# A minibinder against single-stranded DNA-binding protein

## The starting design and how it sits

The starting design is a 69-residue minibinder, with one strand and two helices, modelled against single-stranded DNA-binding protein. Nothing here is measured: the structures and outcomes all come from computer prediction.

Target sequence: MSVNKVILLGHVGKDTDVKCFDNGSSVASFSLATTEKGYTAQNGTQIPDRTEWHNIVCWKGLSKVAEQFVKKGTQIYIEGKIRTRSYDDQNGVKRYVVEVYADKLELLGKRDSDNQQSNQPPAYNAPSSDDMPADDLLF

Starting binder: SAEFRFTFYGDENATAADMFYQFRQNYTRMMAELEAEGASEEELEELRRFYEENMAVFMKLIEEEEAAQ

Modelled complex:
């Protein structure tokens, strides 16, 4: 028994690319960014954000969902498996790419009443540009 | 703020019709959750409108998939 499981929550980097094949199958692919938020340590050291990019692949039914609902900037939760694929580039050089083959997509949409801002739980972690001090910008 | 959460499961054999079935299940679940949370009539109508607008999308996806077979 083996386990091959990937769990990601991130933001889509580019609109979904879709290919359809003669056998009725279709595939959608998009890039997903996951970011470890930086912080200032107690000793004053600044730790930067770290972003990792993932290649997401969806087949058939999930590819149709991705085509319709997954756009640049969409926040999405993904479950799937890692697969390494090879191909020859335009110069004949063999290349390897690591892909996440999705078997679960969870789309996080906003309600029209999303402008409510007070009392939002910290677990939602919706940082804004307001965490920069603004006092230095005034005369 | 609360967000609409739609979950879809599928392998390489799952169809557009399977996705539509799941979309309807998501809608039913979210309506029940909103009602249990005491959501306003405006919030319920927002979700209903989202569901109705996307039903046509799923019917088109099903038609496209059938045409590609």
């Amino acid at each position: 028994m083996s386990v091959n499981k990937v769990i990601l929550l991130g933001h889509v980097g580019k609109d979904t690319d879709v290919k359809c094949f003669d056998n009725g199958s279709s595939v959608a692919s998009f890039s997903l960014a996951t970011t470890e938020k930086g912080y200032t340590a107690q000793n004053g050291t600044q730790i930067p954000d770290r972003t990792e990019w993932h290649n997401i692949v969806c087949w058939k039914g999930l590819s149709k969902v991705a085509e319709q609902f997954v756009k640049k900037g969409t926040q999405i939760y993904i479950e799937g498996k890692i697969r390494t694929r090879s191909y020859d580039d335009q110069n004949g050089v063999k290349r390897y790419v690591v892909e996440v083959y999705a078997d679960k997509l969870e789309l996080l949409g906003k309600r029209d009443s999303d402008n409510q801002q007070s009392n939002q739980p910290p677990a939602y972690n919706a940082p804004s540009s307001d965490d920069m001090p603004a006092d230095d910008l005034l005369f | 703020s609360a967000e609409f959460r739609f979950t879809f499961y599928g392998d390489e054999n799952a169809t557009a019709a399977d996705m539509f079935y799941q979309f309807r299940q998501n809608y039913t679940r979210m309506m029940a959750e909103l009602e249990a949370e005491g959501a306003s009539e405006e919030e319920l109508e927002e979700l209903r409108r989202f569901y109705e607008e996307n039903m046509a999308v799923f019917m088109k996806l099903i038609e496209e998939e059938e045409a590609a077979q």

The binder's strand pairs with a target strand, its backbone at Phe4, Phe6, Phe8 and Gly10 hydrogen bonding to target Gly109, Leu107, Leu105 and Asp103, respectively. Binder Met19, Asn54, Val57, Phe58 and Leu61 rest on the target helix running from Gly61 to Phe69. Binder Glu43 and Arg49 form salt bridges with Arg111 and Asp112 in a target loop.

All substitutions are in the binder. Each mutant is made from and compared with the parent, the best design up to that point.

## The binder's strand and its surroundings

What happens when Phe4 goes to Glu and Phe6 to Lys? Both old residues pair with the target strand, and Phe4 also lies against target Arg111.

Prediction: The mutant scores far below the parent and has no reliable placement on the target. Two charges replacing hydrophobic rings may destabilize the strand or its pairing, though their shares cannot be separated.

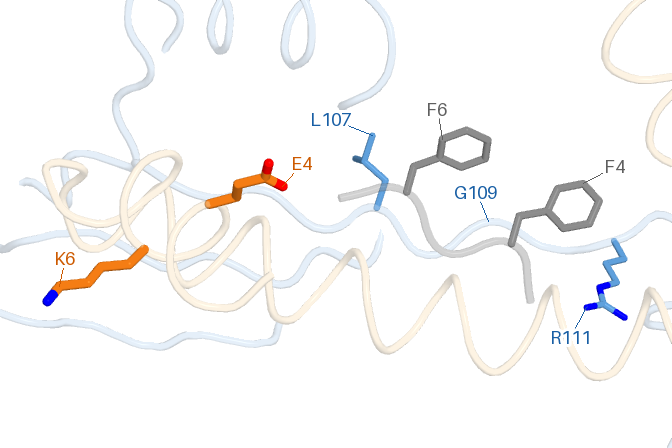
Phe4 to Glu and Phe6 to Lys, laid onto the parent's pose near target Leu107, Gly109 and Arg111, with old side chains gray, new ones orange and target residues blue. Each close-up shows one of several predicted models, with close polar atoms joined by dashes; some don't hold up in repeat predictions, and the text doesn't count them.

How does Ala2 to Gly with Glu43 to Arg fare? Ala2 grazes target Arg111, with which Glu43 forms a salt bridge.

Prediction: The modelled interface holds about level. Neither new residue keeps a steady contact, and binder Phe4 loses its backbone bond to target Gly109. The salt bridge appears dispensable in this parent.

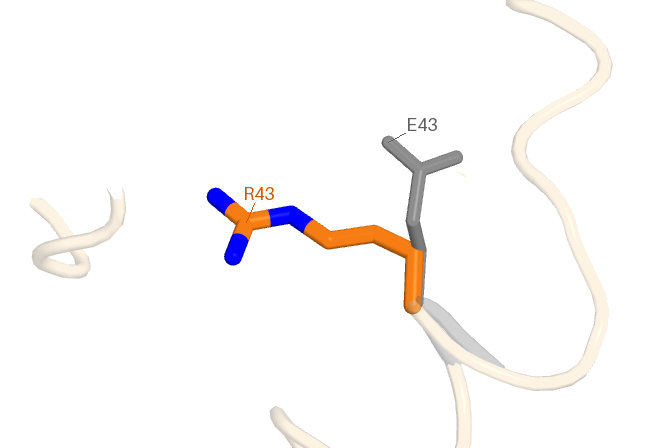
Glu43 to Arg, with the old binder laid onto the new pose and no target residue near enough to draw.

What follows from Phe6 to Glu and Tyr9 to Asn? Phe6 pairs with target Leu107, and Tyr9 leans on target Lys104.

Prediction: The modelled interface deteriorates sharply, leaving the binder's position uncertain. A charge at position 6 is again a suspect, although Asn, which generally suits strands poorly, may contribute.

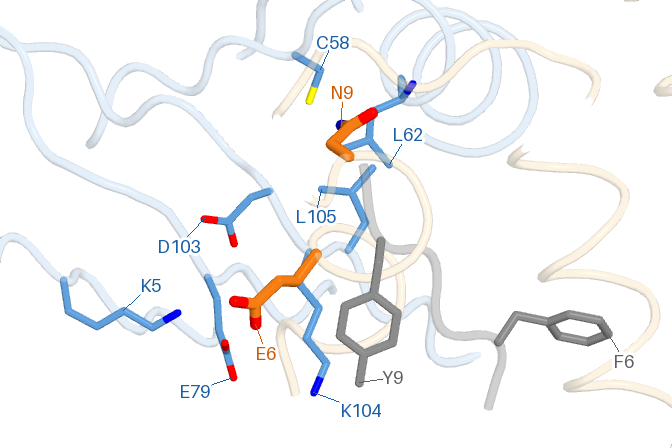
Tyr9 to Asn and Phe6 to Glu, laid onto the parent's pose near target Glu79, Asp103, Lys104 and Leu105.

What about Glu3 to Pro with Tyr9 to Arg? Glu3 brushes target Leu108, Gly109 and Lys110, while Tyr9 rests on target Lys104.

Prediction: The mutant scores about the same as the parent. Pro3 has no lasting contact. Arg9 still packs on target Lys104 and gains a salt bridge with target Glu79, a benefit perhaps cancelled by the lysine's like charge.

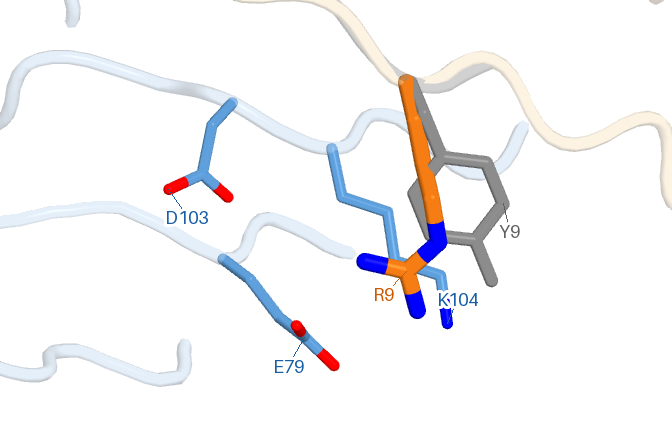
Tyr9 to Arg beside target Glu79, Asp103 and Lys104.

What is the effect of Glu3 to Arg and Phe8 to Leu? Glu3 makes only glancing contact, whereas Phe8 packs on target Val65 and Leu107 and pairs with target Leu105.

Prediction: This mutant underperforms in silico. Leu8 keeps the same partners, but may fill the hydrophobic space less well. Arg3 gains a backbone bond to target Gly109 yet lies against the like-charged target Arg111, so either substitution could be responsible.

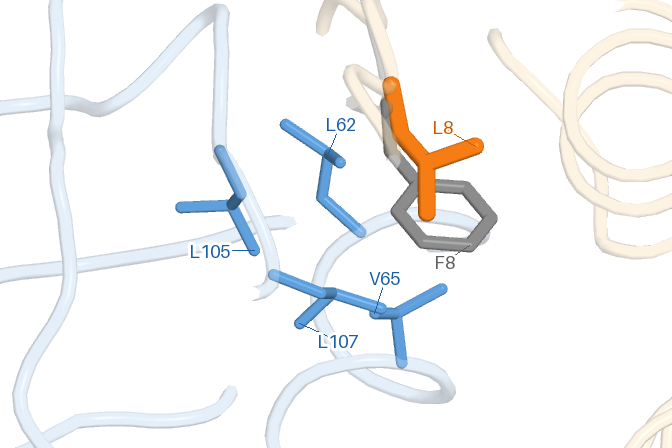
Phe8 to Leu among target Leu62, Val65, Leu105 and Leu107.

How does Glu3 to Pro do alongside Tyr21 to Met? Glu3 skims the end of the target strand, and Tyr21, in the first helix, has no steady target contact.

Prediction: The modelled interface is essentially unchanged. Neither new residue engages the target, suggesting that these positions contribute little.

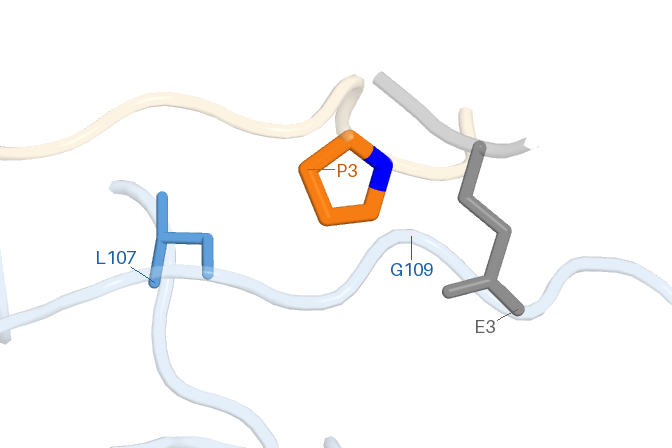
Glu3 to Pro near target Leu107 and Gly109, with the old binder laid onto the new pose.

## The second helix and the strand's edges

What comes of Ser1 to Ala and Asn54 to Asp? Ser1 has no regular target partner, while Asn54 packs on target Phe69.

Prediction: The mutant scores below the parent. Ala1 stays free and Asp54 still meets target Phe69. The likelier cause is the cost of placing a negative charge against an aromatic ring, though it is not tested alone.

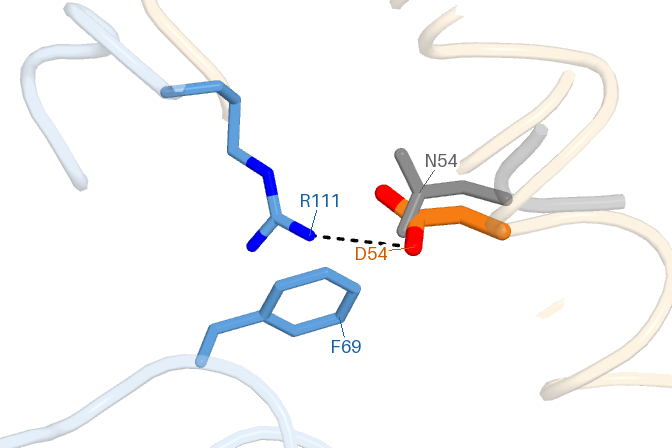
Asn54 to Asp with target Phe69 and Arg111.

What happens with Phe6 to Tyr and Ala68 to Gly? Phe6 pairs with target Leu107, and Ala68 lightly touches target Asp22, Asn23 and Gly24.

Prediction: The mutant matches the parent in silico. Tyr6 keeps the backbone bond and also packs on target Leu107, while Gly68 stays peripheral. Position 6 seems to accept another large, uncharged side chain.

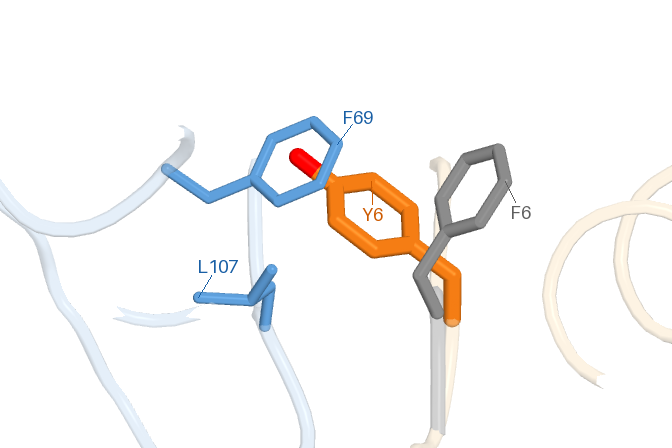
Phe6 to Tyr near target Phe69 and Leu107, with the old binder laid onto the new pose.

How does Leu34 to Glu with Glu46 to Asp compare? Leu34 grazes target Arg111. Glu46 packs on target Arg111 and Asp112 and hydrogen bonds to the latter's backbone, despite their like charges.

Prediction: The two designs score about level. Glu34 makes no steady contact, and the shorter Asp46 only just reaches target Arg111. Relief of charge repulsion may offset the lost contacts.

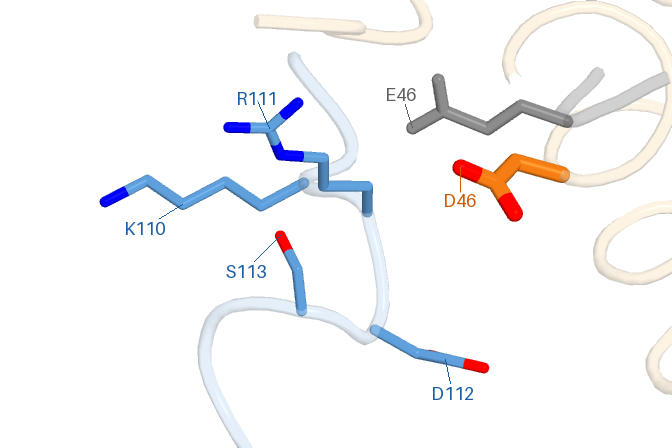
Glu46 to Asp beside target Lys110, Arg111, Asp112 and Ser113.

What do Ala2 to Val and Gly10 to Lys bring? Ala2 brushes target Arg111, and Gly10, just past the strand, makes a backbone bond with target Asp103.

Prediction: The mutant underperforms badly in silico, with no trustworthy docking. Glycine needs little room and adopts backbone angles that other residues resist, so its loss is the more plausible cause.

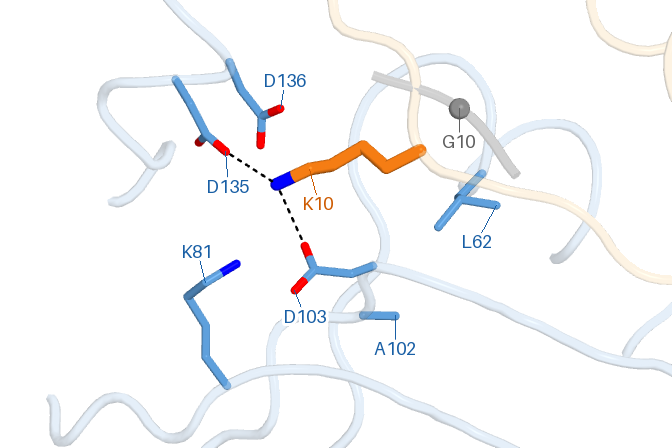
Gly10 to Lys near target Leu62, Lys81, Ala102, Asp103, Asp135 and Asp136.

What if Glu43 goes to Ala and Arg49 to Val? The old residues form salt bridges with target Arg111 and Asp112, respectively.

Prediction: The modelled interface neither improves nor deteriorates appreciably, although both bridges disappear. Charge pairs on a loop often add little, since water competes for them, and that may apply here.

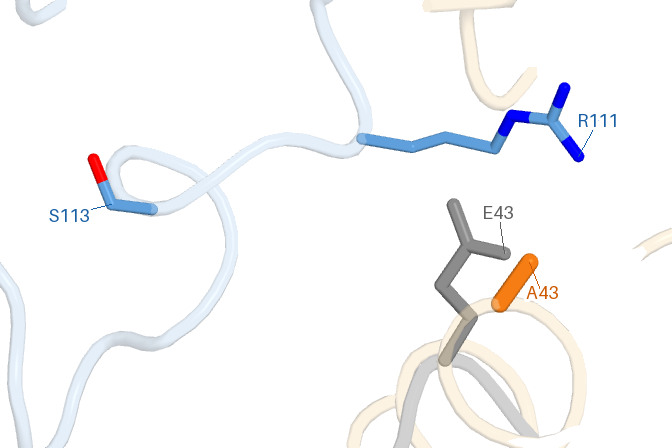
Glu43 to Ala near target Arg111 and Ser113.

## The strand and the target's Arg111 loop

What results from Thr7 to Tyr and Phe8 to Ile? Thr7 rests on target Lys104, while Phe8 packs on target Val65 and Leu107.

Prediction: The modelled interface deteriorates severely, and the binder's placement becomes doubtful. Branched Ile may fill the ring's space poorly, consistent with the earlier Leu8 mutant, but bulky Tyr7 could also interfere.

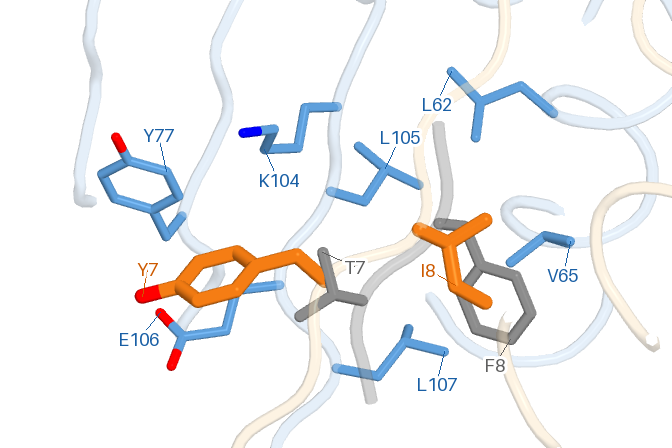
Phe8 to Ile and Thr7 to Tyr near target Val65, Tyr77, Lys104 and Leu107.

How do Ala2 to Leu and Phe4 to Ile fare? Ala2 is at the fringe of target Arg111, and Phe4 packs on that residue while pairing with target Gly109.

Prediction: The mutant scores on a par with the parent. Ile4 preserves both interactions, and Leu2 adds a backbone bond to target Arg111. Position 4 apparently needs no ring if the side chain stays hydrophobic.

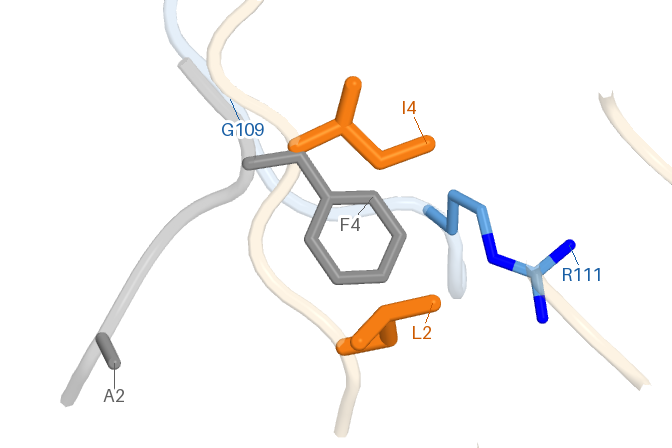
Phe4 to Ile and Ala2 to Leu beside target Gly109 and Arg111.

What about Leu34 to Gln with Met55 to Arg? Leu34 scarcely reaches target Arg111, and Met55 has no steady target contact.

Prediction: The mutant outperforms the parent in silico and replaces it, so both substitutions carry forward. Gln34 hydrogen bonds to target Arg111, which also gains a backbone hydrogen bond with binder Glu43 and a salt bridge with binder Glu46. This polar network may explain the gain. Arg55 has no steady partner in this model, but cannot be ruled out.

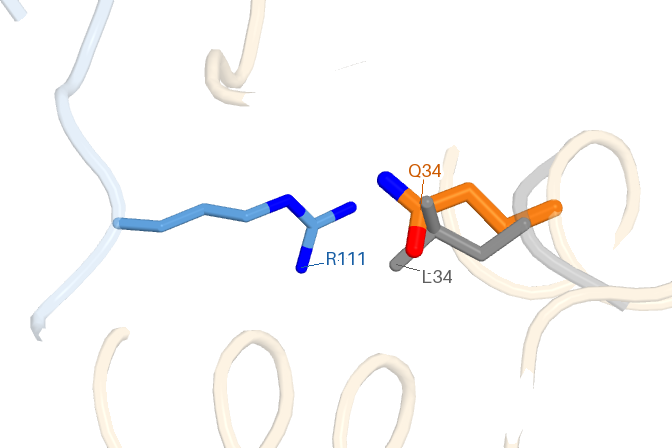
Leu34 to Gln beside target Arg111.

What follows from Ala2 to Pro and Ala16 to Asn? In the current parent, Ala2 makes a backbone bond with target Arg111, and Ala16 grazes target Gly61.

Prediction: The modelled interface improves, and this mutant becomes the parent. Pro2 gives up the bond, and Asn16 only brushes target Gly61 and Lys64, so their own contacts do not explain the result. Binder Phe23 now packs on target Phe69 and binder Phe58 on target Gln68, hinting at better seating.

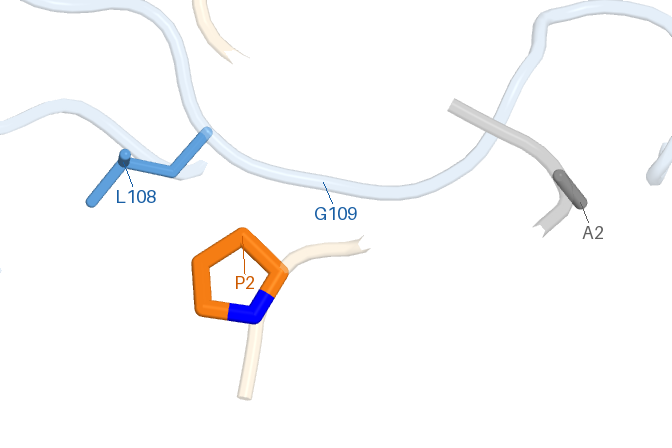
Ala2 to Pro near target Leu108 and Gly109, with the old binder laid onto the new pose.

## Around the target helix

What happens when Phe8 goes to Leu and Phe50 to Trp? Phe8 now packs on target Val65, Phe69 and Leu107, and Phe50 on target Phe69.

Prediction: The mutant scores below the parent. Leu8 retains its backbone bond but packs only on target Val65, while Trp50 meets target Gly109 instead of Phe69. Binder Phe23 also leaves that ring, although binder Phe6 reaches it. A disturbed hydrophobic cluster is the likely cost.

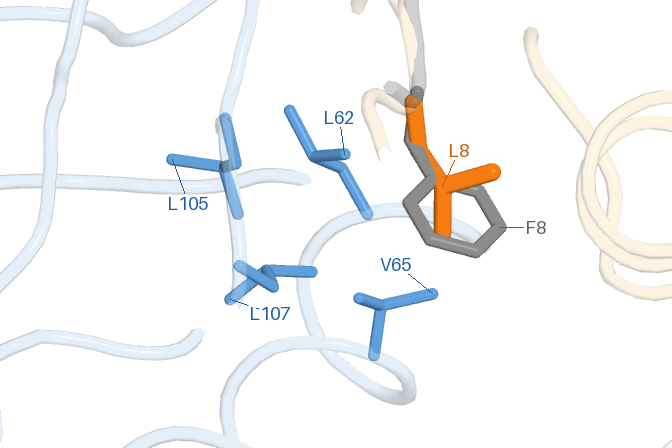
Phe8 to Leu near target Leu62, Val65, Leu105 and Leu107, with the old binder laid onto the new pose.

How does Phe50 to Leu with Phe58 to Trp compare? Both old rings pack on target Phe69, and Phe58 also touches target Gln68.

Prediction: The modelled interface deteriorates. Leu50 has no steady contact, and Trp58 shifts to target Lys64 and Val65. Both positions thus abandon target Phe69, suggesting that phenylalanine's size and shape fit this patch better.

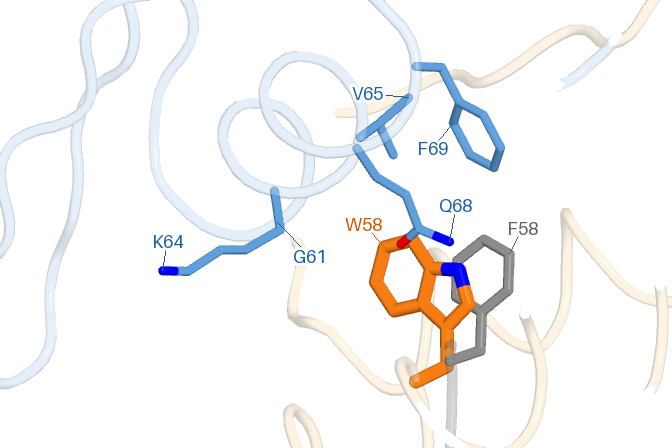
Phe58 to Trp beside target Gly61, Lys64, Val65, Gln68 and Phe69.

What is the effect of Phe6 to Met and Leu61 to Tyr? Phe6 pairs with target Leu107, and Leu61 lies on target Lys64.

Prediction: The mutant scores above the parent, and both substitutions are kept. Met6 retains the backbone bond and packs on target Phe69 and Leu107, perhaps helped by its flexibility. Tyr61 still rests on target Lys64, and its hydroxyl can account for a new hydrogen bond to target Glu67. Either or both may outweigh the loss of a hydrogen bond between binder Tyr9 and target Lys104.

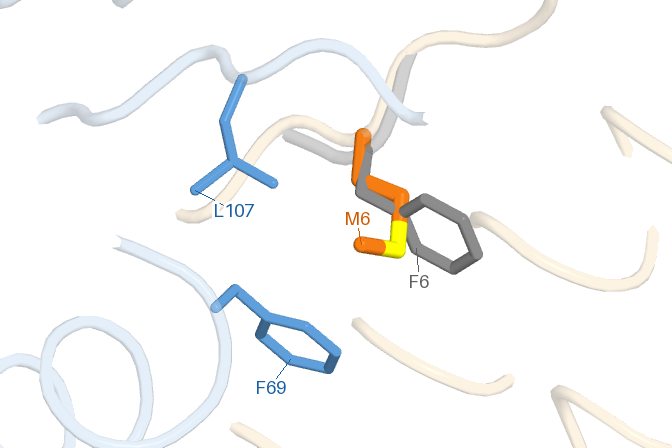
Phe6 to Met near target Phe69 and Leu107, with the old binder laid onto the new pose.

## The whole interface

This last mutant is the best design overall, scoring far above the start with a confidently predicted interface. It carries Ala2 to Pro, Phe6 to Met, Ala16 to Asn, Leu34 to Gln, Met55 to Arg and Leu61 to Tyr.

Final binder: SPEFRMTFYGDENATNADMFYQFRQNYTRMMAEQEAEGASEEELEELRRFYEENRAVFMKYIEEEEAAQ

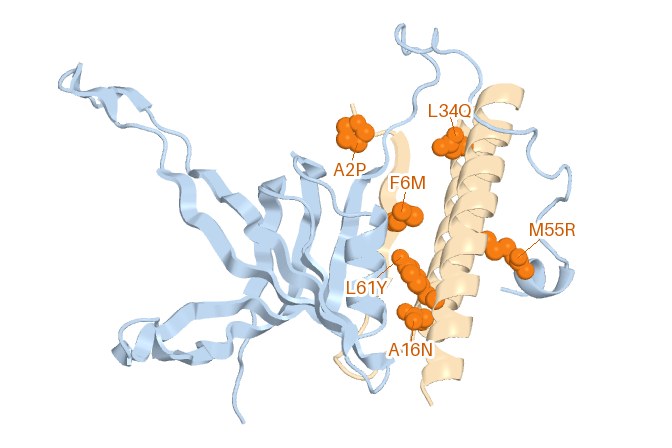
The final complex, with the target pale blue, the binder pale orange and side chains that differ from the start as orange spheres.

In this model the binder also meets the target's tail. Binder Arg55 forms a salt bridge with target Asp136, and binder Tyr27 and Tyr51 pack on target Met132. These contacts are not tested in isolation.

The predictions favor a binder that pairs with the target strand from Asp103 to Gly109 and covers target Val65, Phe69 and Leu107 with nonpolar side chains. In the binder, that means Phe or Ile at 4, Met or an aromatic residue at 6, Gly at 10, and Phe at 8, 50 and 58. Around this core, they favor neutral Asn54 against target Phe69, Tyr61 reaching target Glu67, and polar partners for target Arg111. The original salt bridges from binder positions 43 and 49 appear optional.

The predictions argue against charges at binder positions 4, 6 and 54, replacing Gly10, and resizing the rings at 8, 50 and 58. Because substitutions come in pairs, each single-position preference remains an inference.